Side-chain substitutions in a minibinder against 5-formyltetrahydrofolate cyclo-ligase

The target was 5-formyltetrahydrofolate cyclo-ligase, an enzyme of folate metabolism, from Micrococcaceae. The binding site spanned helices, strands and loops, and included several arginines and a short, largely nonpolar loop segment.

Target sequence: MSPNDPTPQDQPTAEYSASLTGHRGSTPQETLAWRKQDTRTLWRARRRELGEAERTAQSEAITRHVLEWYLPRARHRRAAVVMSYGTEPQTGPLREALHGAGIEVLVPITEPERQLSWTAWHPGVELARSAVAPIDEPVGERLGVETMATVDLVLVPAQVVDLLGIRMGQGGGYYDRFLAGVRRLREAGDGGPVTVASVFRHELMTRGYLPAGEFDEPVDGAVTADGLTWFGDGVDPLAARA

Starting sequence of the 67-residue minibinder: MSRQYKGKKVSIQELIDHINVFLNFLQYLAEDYDFAKSKKDKEKYEKEFEDLMEWFIEEFKDLIKRL

Predicted complex (target, then binder):
């Protein structure tokens, strides 16, 4: 049995959102935007309803699954990991454990024009408020997407992810732009990381659940409290190297 | 504190992007506030609102200078 299959009873349809009801004269792009916003509102509410203890327990399981999978497979010994915010699956323990295992940890920095740069993270790194979003970010050298050529894994945030690898994020488009850069790196033969979305157990949805536009870049897999799921042909991208 | 915009010209689209980031965080904060059940949690979110507004005002003033 595949540990990657989502549970059936946690799979609301893509038309679950009230915004799917018609605004007369709407373009297809305007309709898609409304569907994405209503879905975000619904899933944020579900995330709040989990409660802090459950979010913590699932975040701990996610950390264990990532470490157990990644450490034996580390090649460059560099991993890029989102710094979790609010009710997101917590990434602090993962960052600490990777650092303690001798893995170089990179974290995202928000840049103008919906771009991301990356910087080294370690326990106790100095933080400063971002110019682009009201969040604290490490102070350090800012590395571009080309750095991903020597990164094994990037863990990206998502509110929801489906079995086609489409994520729903917070609506800014930062990670879709970044993931498009990773795709270009790979297509050029320059290497690049495995891309993984981190979500709670009930946020991994059936194939085609999420509305997707031209600019929605899929991830390679997802991790939940139940383990890793690989999209596409289902093959672990790091295990296939030999 | 918007160090990344200091001294650089910005476009109208960058202005729009900053306003949209503010509105997104404000919406999430309003949802958190409305969901919160305890006085302690509501007070936490009120403080976060003040911090968000301070950040927005400082960024907006910097942005105006660089248009």
């Amino acid at each position: 049995m595949s540990p990657n299959d989502p549970t059936p009873q946690d799979q609301p349809t893509a038309e679950y959102s009230a915004s799917l009801t018609g605004h007369r004269g709407s373009t297809p792009q305007e309709t898609l935007a409304w569907r994405k916003q209503d879905t975000r509102t619904l899933w944020r509410a579900r995330r709040r309803e989990l409660g802090e203890a459950e979010r913590t327990a699932q975040s701990e399981a996610i950390t264990r699954h990532v470490l157990e999978w990644y450490l034996p497979r580390a090649r460059h010994r560099r991993a890029a990991v989102v710094m979790s915010y609010g009710t997101e699956p917590q990434t602090g323990p993962l960052r600490e454990a990777l650092h303690g295992a001798g893995i170089e940890v990179l974290v995202p920095i928000t840049e103008p024009e919906r771009q991301l740069s990356w910087t080294a993270w370690h326990p106790g790194v100095e933080l400063a408020r971002s110019a682009v979003a009201p969040i604290d970010e490490p102070v350090g050298e800012r590395l571009g997407v080309e750095t991903m050529a020597t990164v094994d894994l990037v863990l990206v945030p998502a509110q929801v992810v489906d079995l086609l690898g489409i994520r729903m994020g917070q609506g800014g488009g930062y990670y879709d732009r970044f993931l498009a850069g990773v795709r270009r790196l790979r297509e050029a033969g320059d290497g690049g990381p495995v891309t993984v979305a981190s979500v709670f157990r009930h946020e991994l949805m059936t194939r085609g659940y999420l509305p997707a536009g031209e600019f929605d870049e899929p991830v390679d897999g997802a991790v939940t409290a139940d383990g890793l799921t690989w999209f596409g042909d289902g093959v672990d991208p790091l295990a296939a190297r030999a | 504190m918007s160090r990344q915009y200091k001294g650089k010209k910005v476009s109208i689209q960058e202005l729009i992007d900053h306003i949209n980031v503010f509105l997104n965080f404000l919406q999430y904060l309003a949802e958190d506030y409305d969901f919160a059940k305890s006085k302690k949690d509501k007070e936490k979110y009120e403080k976060e609102f003040e911090d968000l507004m301070e950040w927005f005002i400082e960024e907006f003033k910097d942005l105006i200078k660089r248009l």

In the starting design, binder helix 1 ran from target E113 and R114, past A133 and P134, to R44 and R48. Helix 2 lay against target residues R129 to P134, and a loop near the binder's N-terminus touched target P112. All structures and binding changes described here were predicted by a computational model, not observed in experiments. Each variant was compared with the running best, initially the starting design.

The E14D substitution in binder helix 1 left computed binding about the same. E14 had packed against target E113, placing like charges close together, whereas the shorter aspartate made no steady target contact. Binder Y5 also lost its packing on target V132. Any relief of repulsion may have been offset by the lost packing, and E14 was retained.

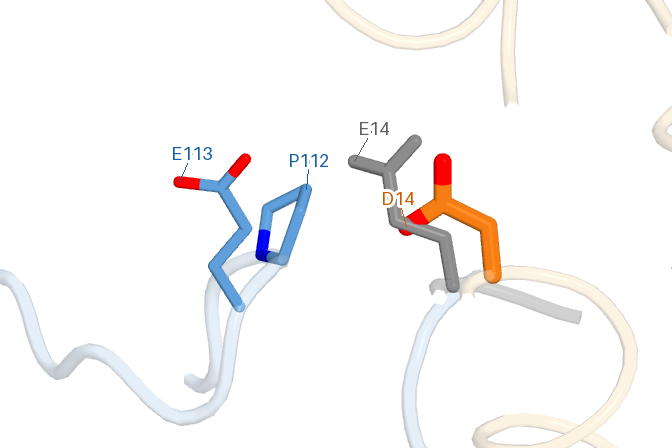
E14D is shown near target P112 and E113, with the old side chain in gray, the new one in orange and target residues in blue. Here and below, any dashes link polar atoms that lie close in one sampled model; the text goes by what most predictions agree on, which may be fewer bonds.

With W55M in helix 2, computed binding went down sharply. The tryptophan had packed against target R129, A131, V132, A133 and P134 and hydrogen-bonded to the backbone of S130. The variant could not be placed on the target with confidence. Methionine is hydrophobic, but it lacks the broad ring and the NH donor, which probably explained the loss.

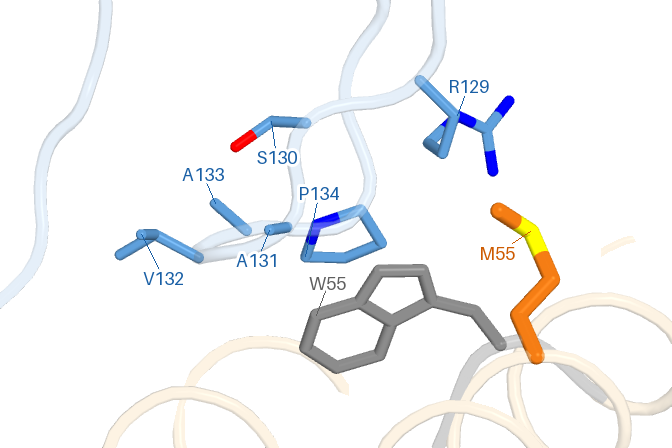
W55M is laid onto the earlier design's pose beside target residues R129 to P134.

D32A, in helix 1, sent computed binding far down. D32 had formed a salt bridge with target R48, an interaction that alanine's methyl group cannot make. No reliable bound arrangement emerged, suggesting that this charge pair helped anchor the helix.

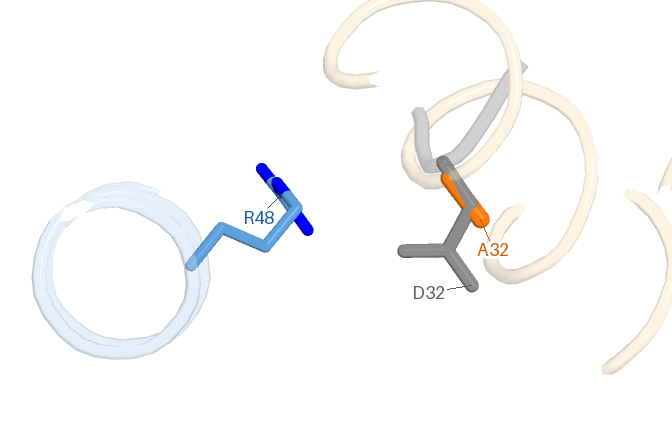
D32A is laid onto the earlier design's pose next to target R48.

The Y28Q substitution in helix 1 moved computed binding up. The tyrosine had packed against target R44 and Q170 and hydrogen-bonded to Q170, including its backbone. Glutamine kept only the packing on R44, so the contacts did not explain the gain, although a smaller, flexible side chain may have fitted more easily. This variant became the running best.

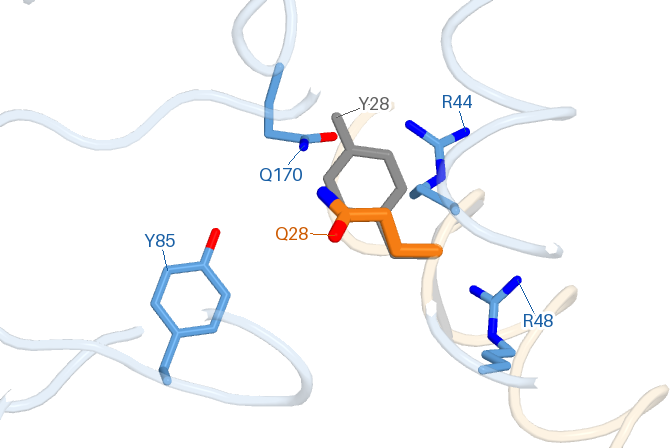
Y28Q is shown with target R44, R48, Y85 and Q170.

When W55N was introduced into helix 2, computed binding went down by a large margin, and the binder's position became uncertain. Asparagine can donate a hydrogen bond, as tryptophan did to the target S130 backbone, but it was probably too short and polar to cover the nonpolar stretch from A131 to P134.

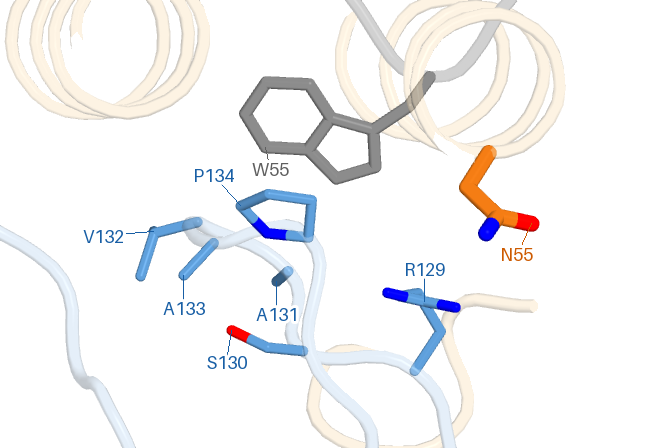
W55N is shown against target residues R129 to P134.

D17Y in helix 1 brought computed binding down steeply. The aspartate had formed a salt bridge with target R114, and the variant yielded no dependable complex. Loss of the negative charge, the added bulk of the ring, or both could have been responsible.

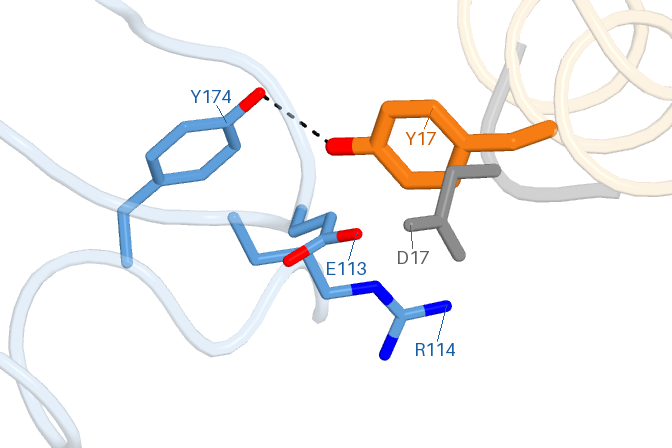
D17Y is shown with target E113, R114 and Y174.

For E31D, also in helix 1, computed binding went far down. E31 had formed salt bridges with target R44 and R48, whereas the variant had no well-defined placement. Aspartate keeps the charge but is one methylene shorter, so the result suggested that the carboxylate needed glutamate's reach to engage these arginines.

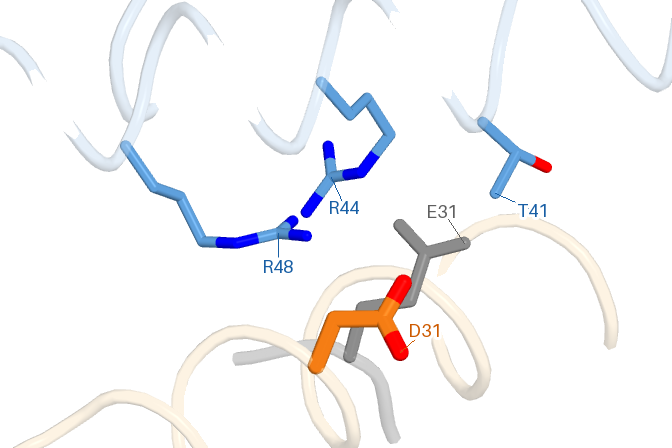
E31D is shown beside target T41, R44 and R48.

The W55F substitution in helix 2 drove computed binding sharply down, leaving no trustworthy bound structure. Phenylalanine is aromatic, but its ring is smaller than tryptophan's and cannot donate a hydrogen bond to the target S130 backbone. Aromatic character alone appeared insufficient for this loop.

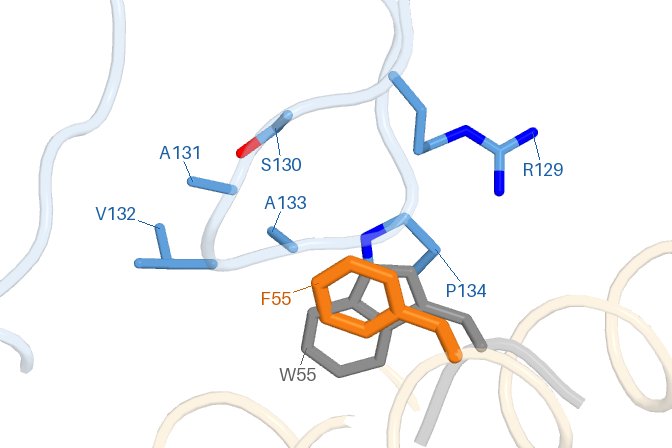
W55F is shown alongside target residues R129 to P134.

With W55Y, computed binding went down heavily, and the binding geometry was unresolved. Tyrosine offers both a ring and a donor, but its hydroxyl sits differently from the tryptophan NH that engaged target S130. Together with the methionine, asparagine and phenylalanine variants, this suggested that the loop favored tryptophan's particular combination of ring area and donor position. W55 was retained.

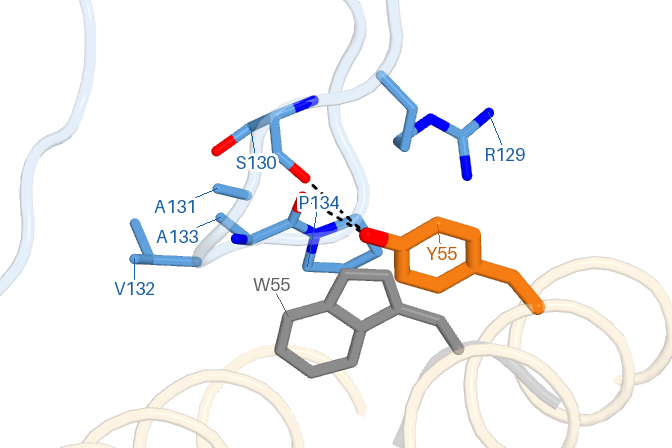
W55Y is shown with the target segment from R129 to P134.

F25D, in helix 1, took computed binding far down. The phenylalanine had rested on a hydrophobic patch formed by target Y85, P134 and I135, and no confident fit was found without it. Aspartate presumably removed that packing while placing a strongly hydrated charge against a nonpolar surface.

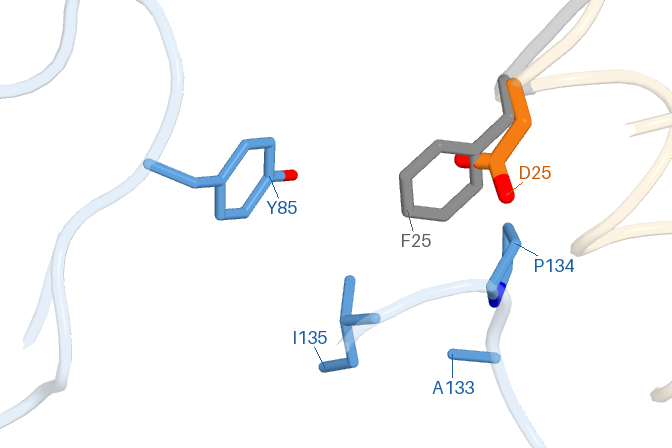
F25D is laid onto the earlier design's pose near target Y85, A133, P134 and I135.

The Q4E substitution in the binder's N-terminal loop left computed binding essentially unchanged. Although Q4 had touched target P112 in the starting design, it had no consistent target contact in the running best, and neither did glutamate. The added charge apparently found no partner, and it was not carried forward.

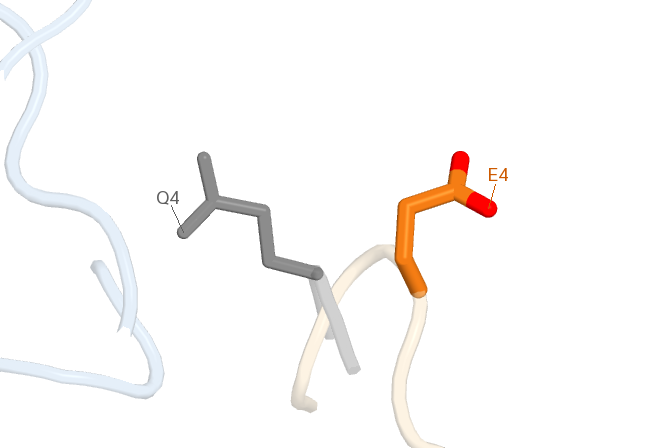
Q4E is shown with the old binder laid onto the new pose and no target residue close enough to be drawn.

With Q4V at the same loop position, computed binding stayed about level. Valine packed against target P112, where glutamine had made no lasting contact. A nonpolar side chain suits a proline ring, but this contact was perhaps too peripheral to matter, and Q4 stayed in place.

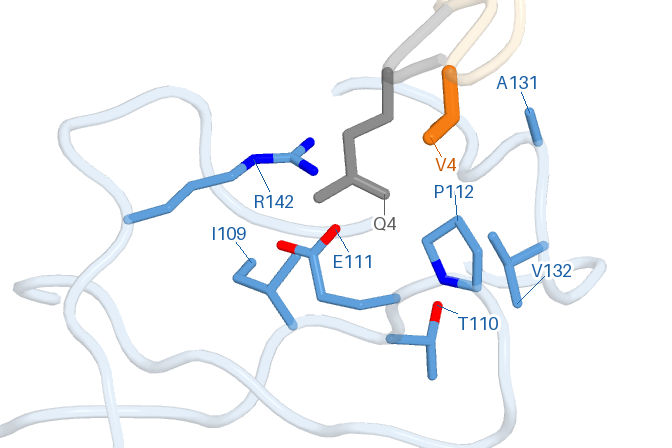
Q4V is shown with target residues I109 to P112, A131, V132 and R142.

For V21S in helix 1, computed binding went down. Valine had packed against target A133, whereas serine hydrogen-bonded to the backbone of V132. Binder W55 also lost its packing on target A131. The new polar interaction apparently did not repay the lost nonpolar contact, and V21 was kept.

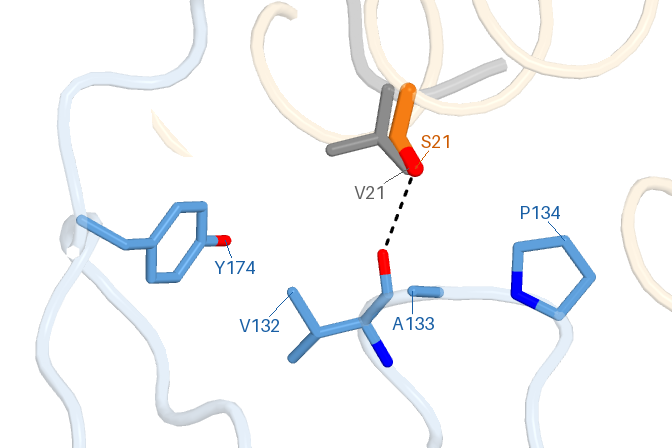
V21S is shown with target V132, A133, P134 and Y174.

When N20D was introduced into helix 1, computed binding went up. The asparagine had only grazed target R114, but the similarly sized aspartate formed a salt bridge with it. Lying about one helical turn from binder D17, the new carboxylate probably reinforced the pairing with that arginine. The variant, carrying Y28Q and N20D, became the running best.

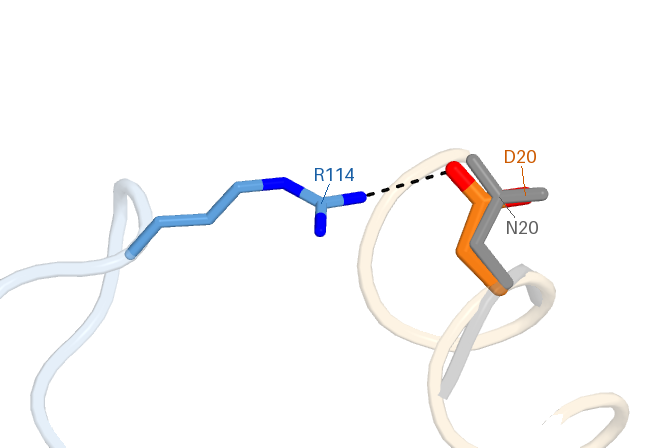
N20D is shown next to target R114.

L63K, in helix 2, sent computed binding up by a large margin. Leucine had made no persistent target contact, while lysine hydrogen-bonded to the backbone of target A131. Binder Y5 also gained a hydrogen bond to target R142. Lysine's long, amine-tipped side chain could reach a backbone carbonyl that leucine could not engage, and this or the Y5 interaction may have produced the gain. L63K joined Y28Q and N20D in the running best.

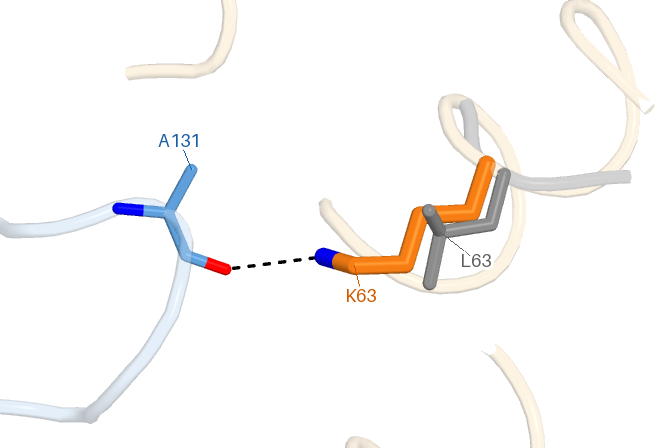
L63K is shown next to target A131.

With E31K in helix 1, computed binding went down sharply. In the running best, E31 hydrogen-bonded to target T41 and formed salt bridges with R44 and R48, whereas lysine merely packed against R48. Binder N24 also lost its hydrogen bond to the target Q170 backbone, and binder F25 lost contact with target I135. A positive charge facing the arginines probably repelled them and disturbed the neighboring interface, and the substitution was not kept.

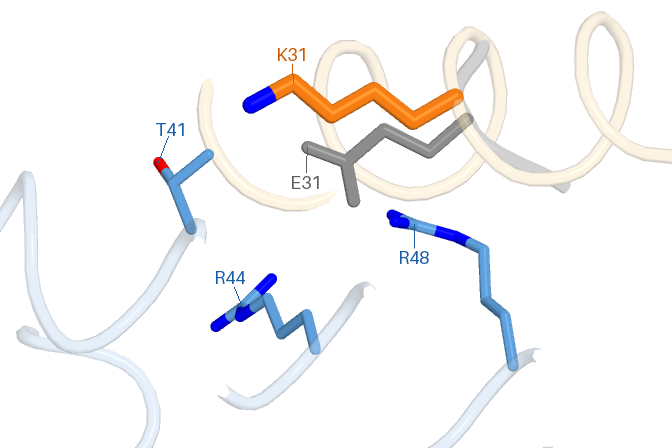
E31K is shown beside target T41, R44 and R48.

The best design overall carried N20D, Y28Q and L63K. Its computed binding was far above that of the starting design, and its interface was predicted with confidence.

Final sequence: MSRQYKGKKVSIQELIDHIDVFLNFLQQLAEDYDFAKSKKDKEKYEKEFEDLMEWFIEEFKDKIKRL

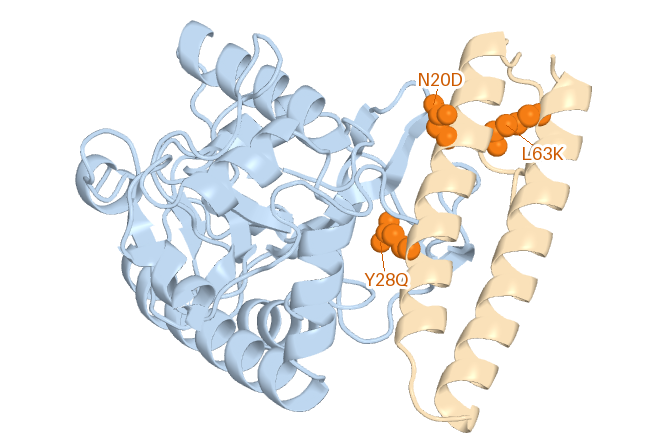
The whole final complex is shown with the target in pale blue, the binder in pale orange and the side chains that differ from the start as orange spheres.

Taken together, the predictions favored a binder that covered the target's nonpolar loop and met the flanking arginines with acidic side chains. The loop was best served by tryptophan at binder position 55, a large hydrophobic ring such as phenylalanine at 25 and a small nonpolar residue such as valine at 21, with lysine at 63 reaching the target A131 backbone. The favored acids were aspartates at binder positions 17 and 20 for target R114, glutamate at 31 for target R44 and R48, and aspartate at 32 for target R48. Glutamine was preferred to tyrosine at binder position 28, while the substitutions tried at 4 and 14 made little difference. The changes to avoid, by these predictions, were replacing binder W55 even with another aromatic residue, putting polar or charged groups at 21 or 25, removing the acid at 17 or 32, and shortening E31 or reversing its charge.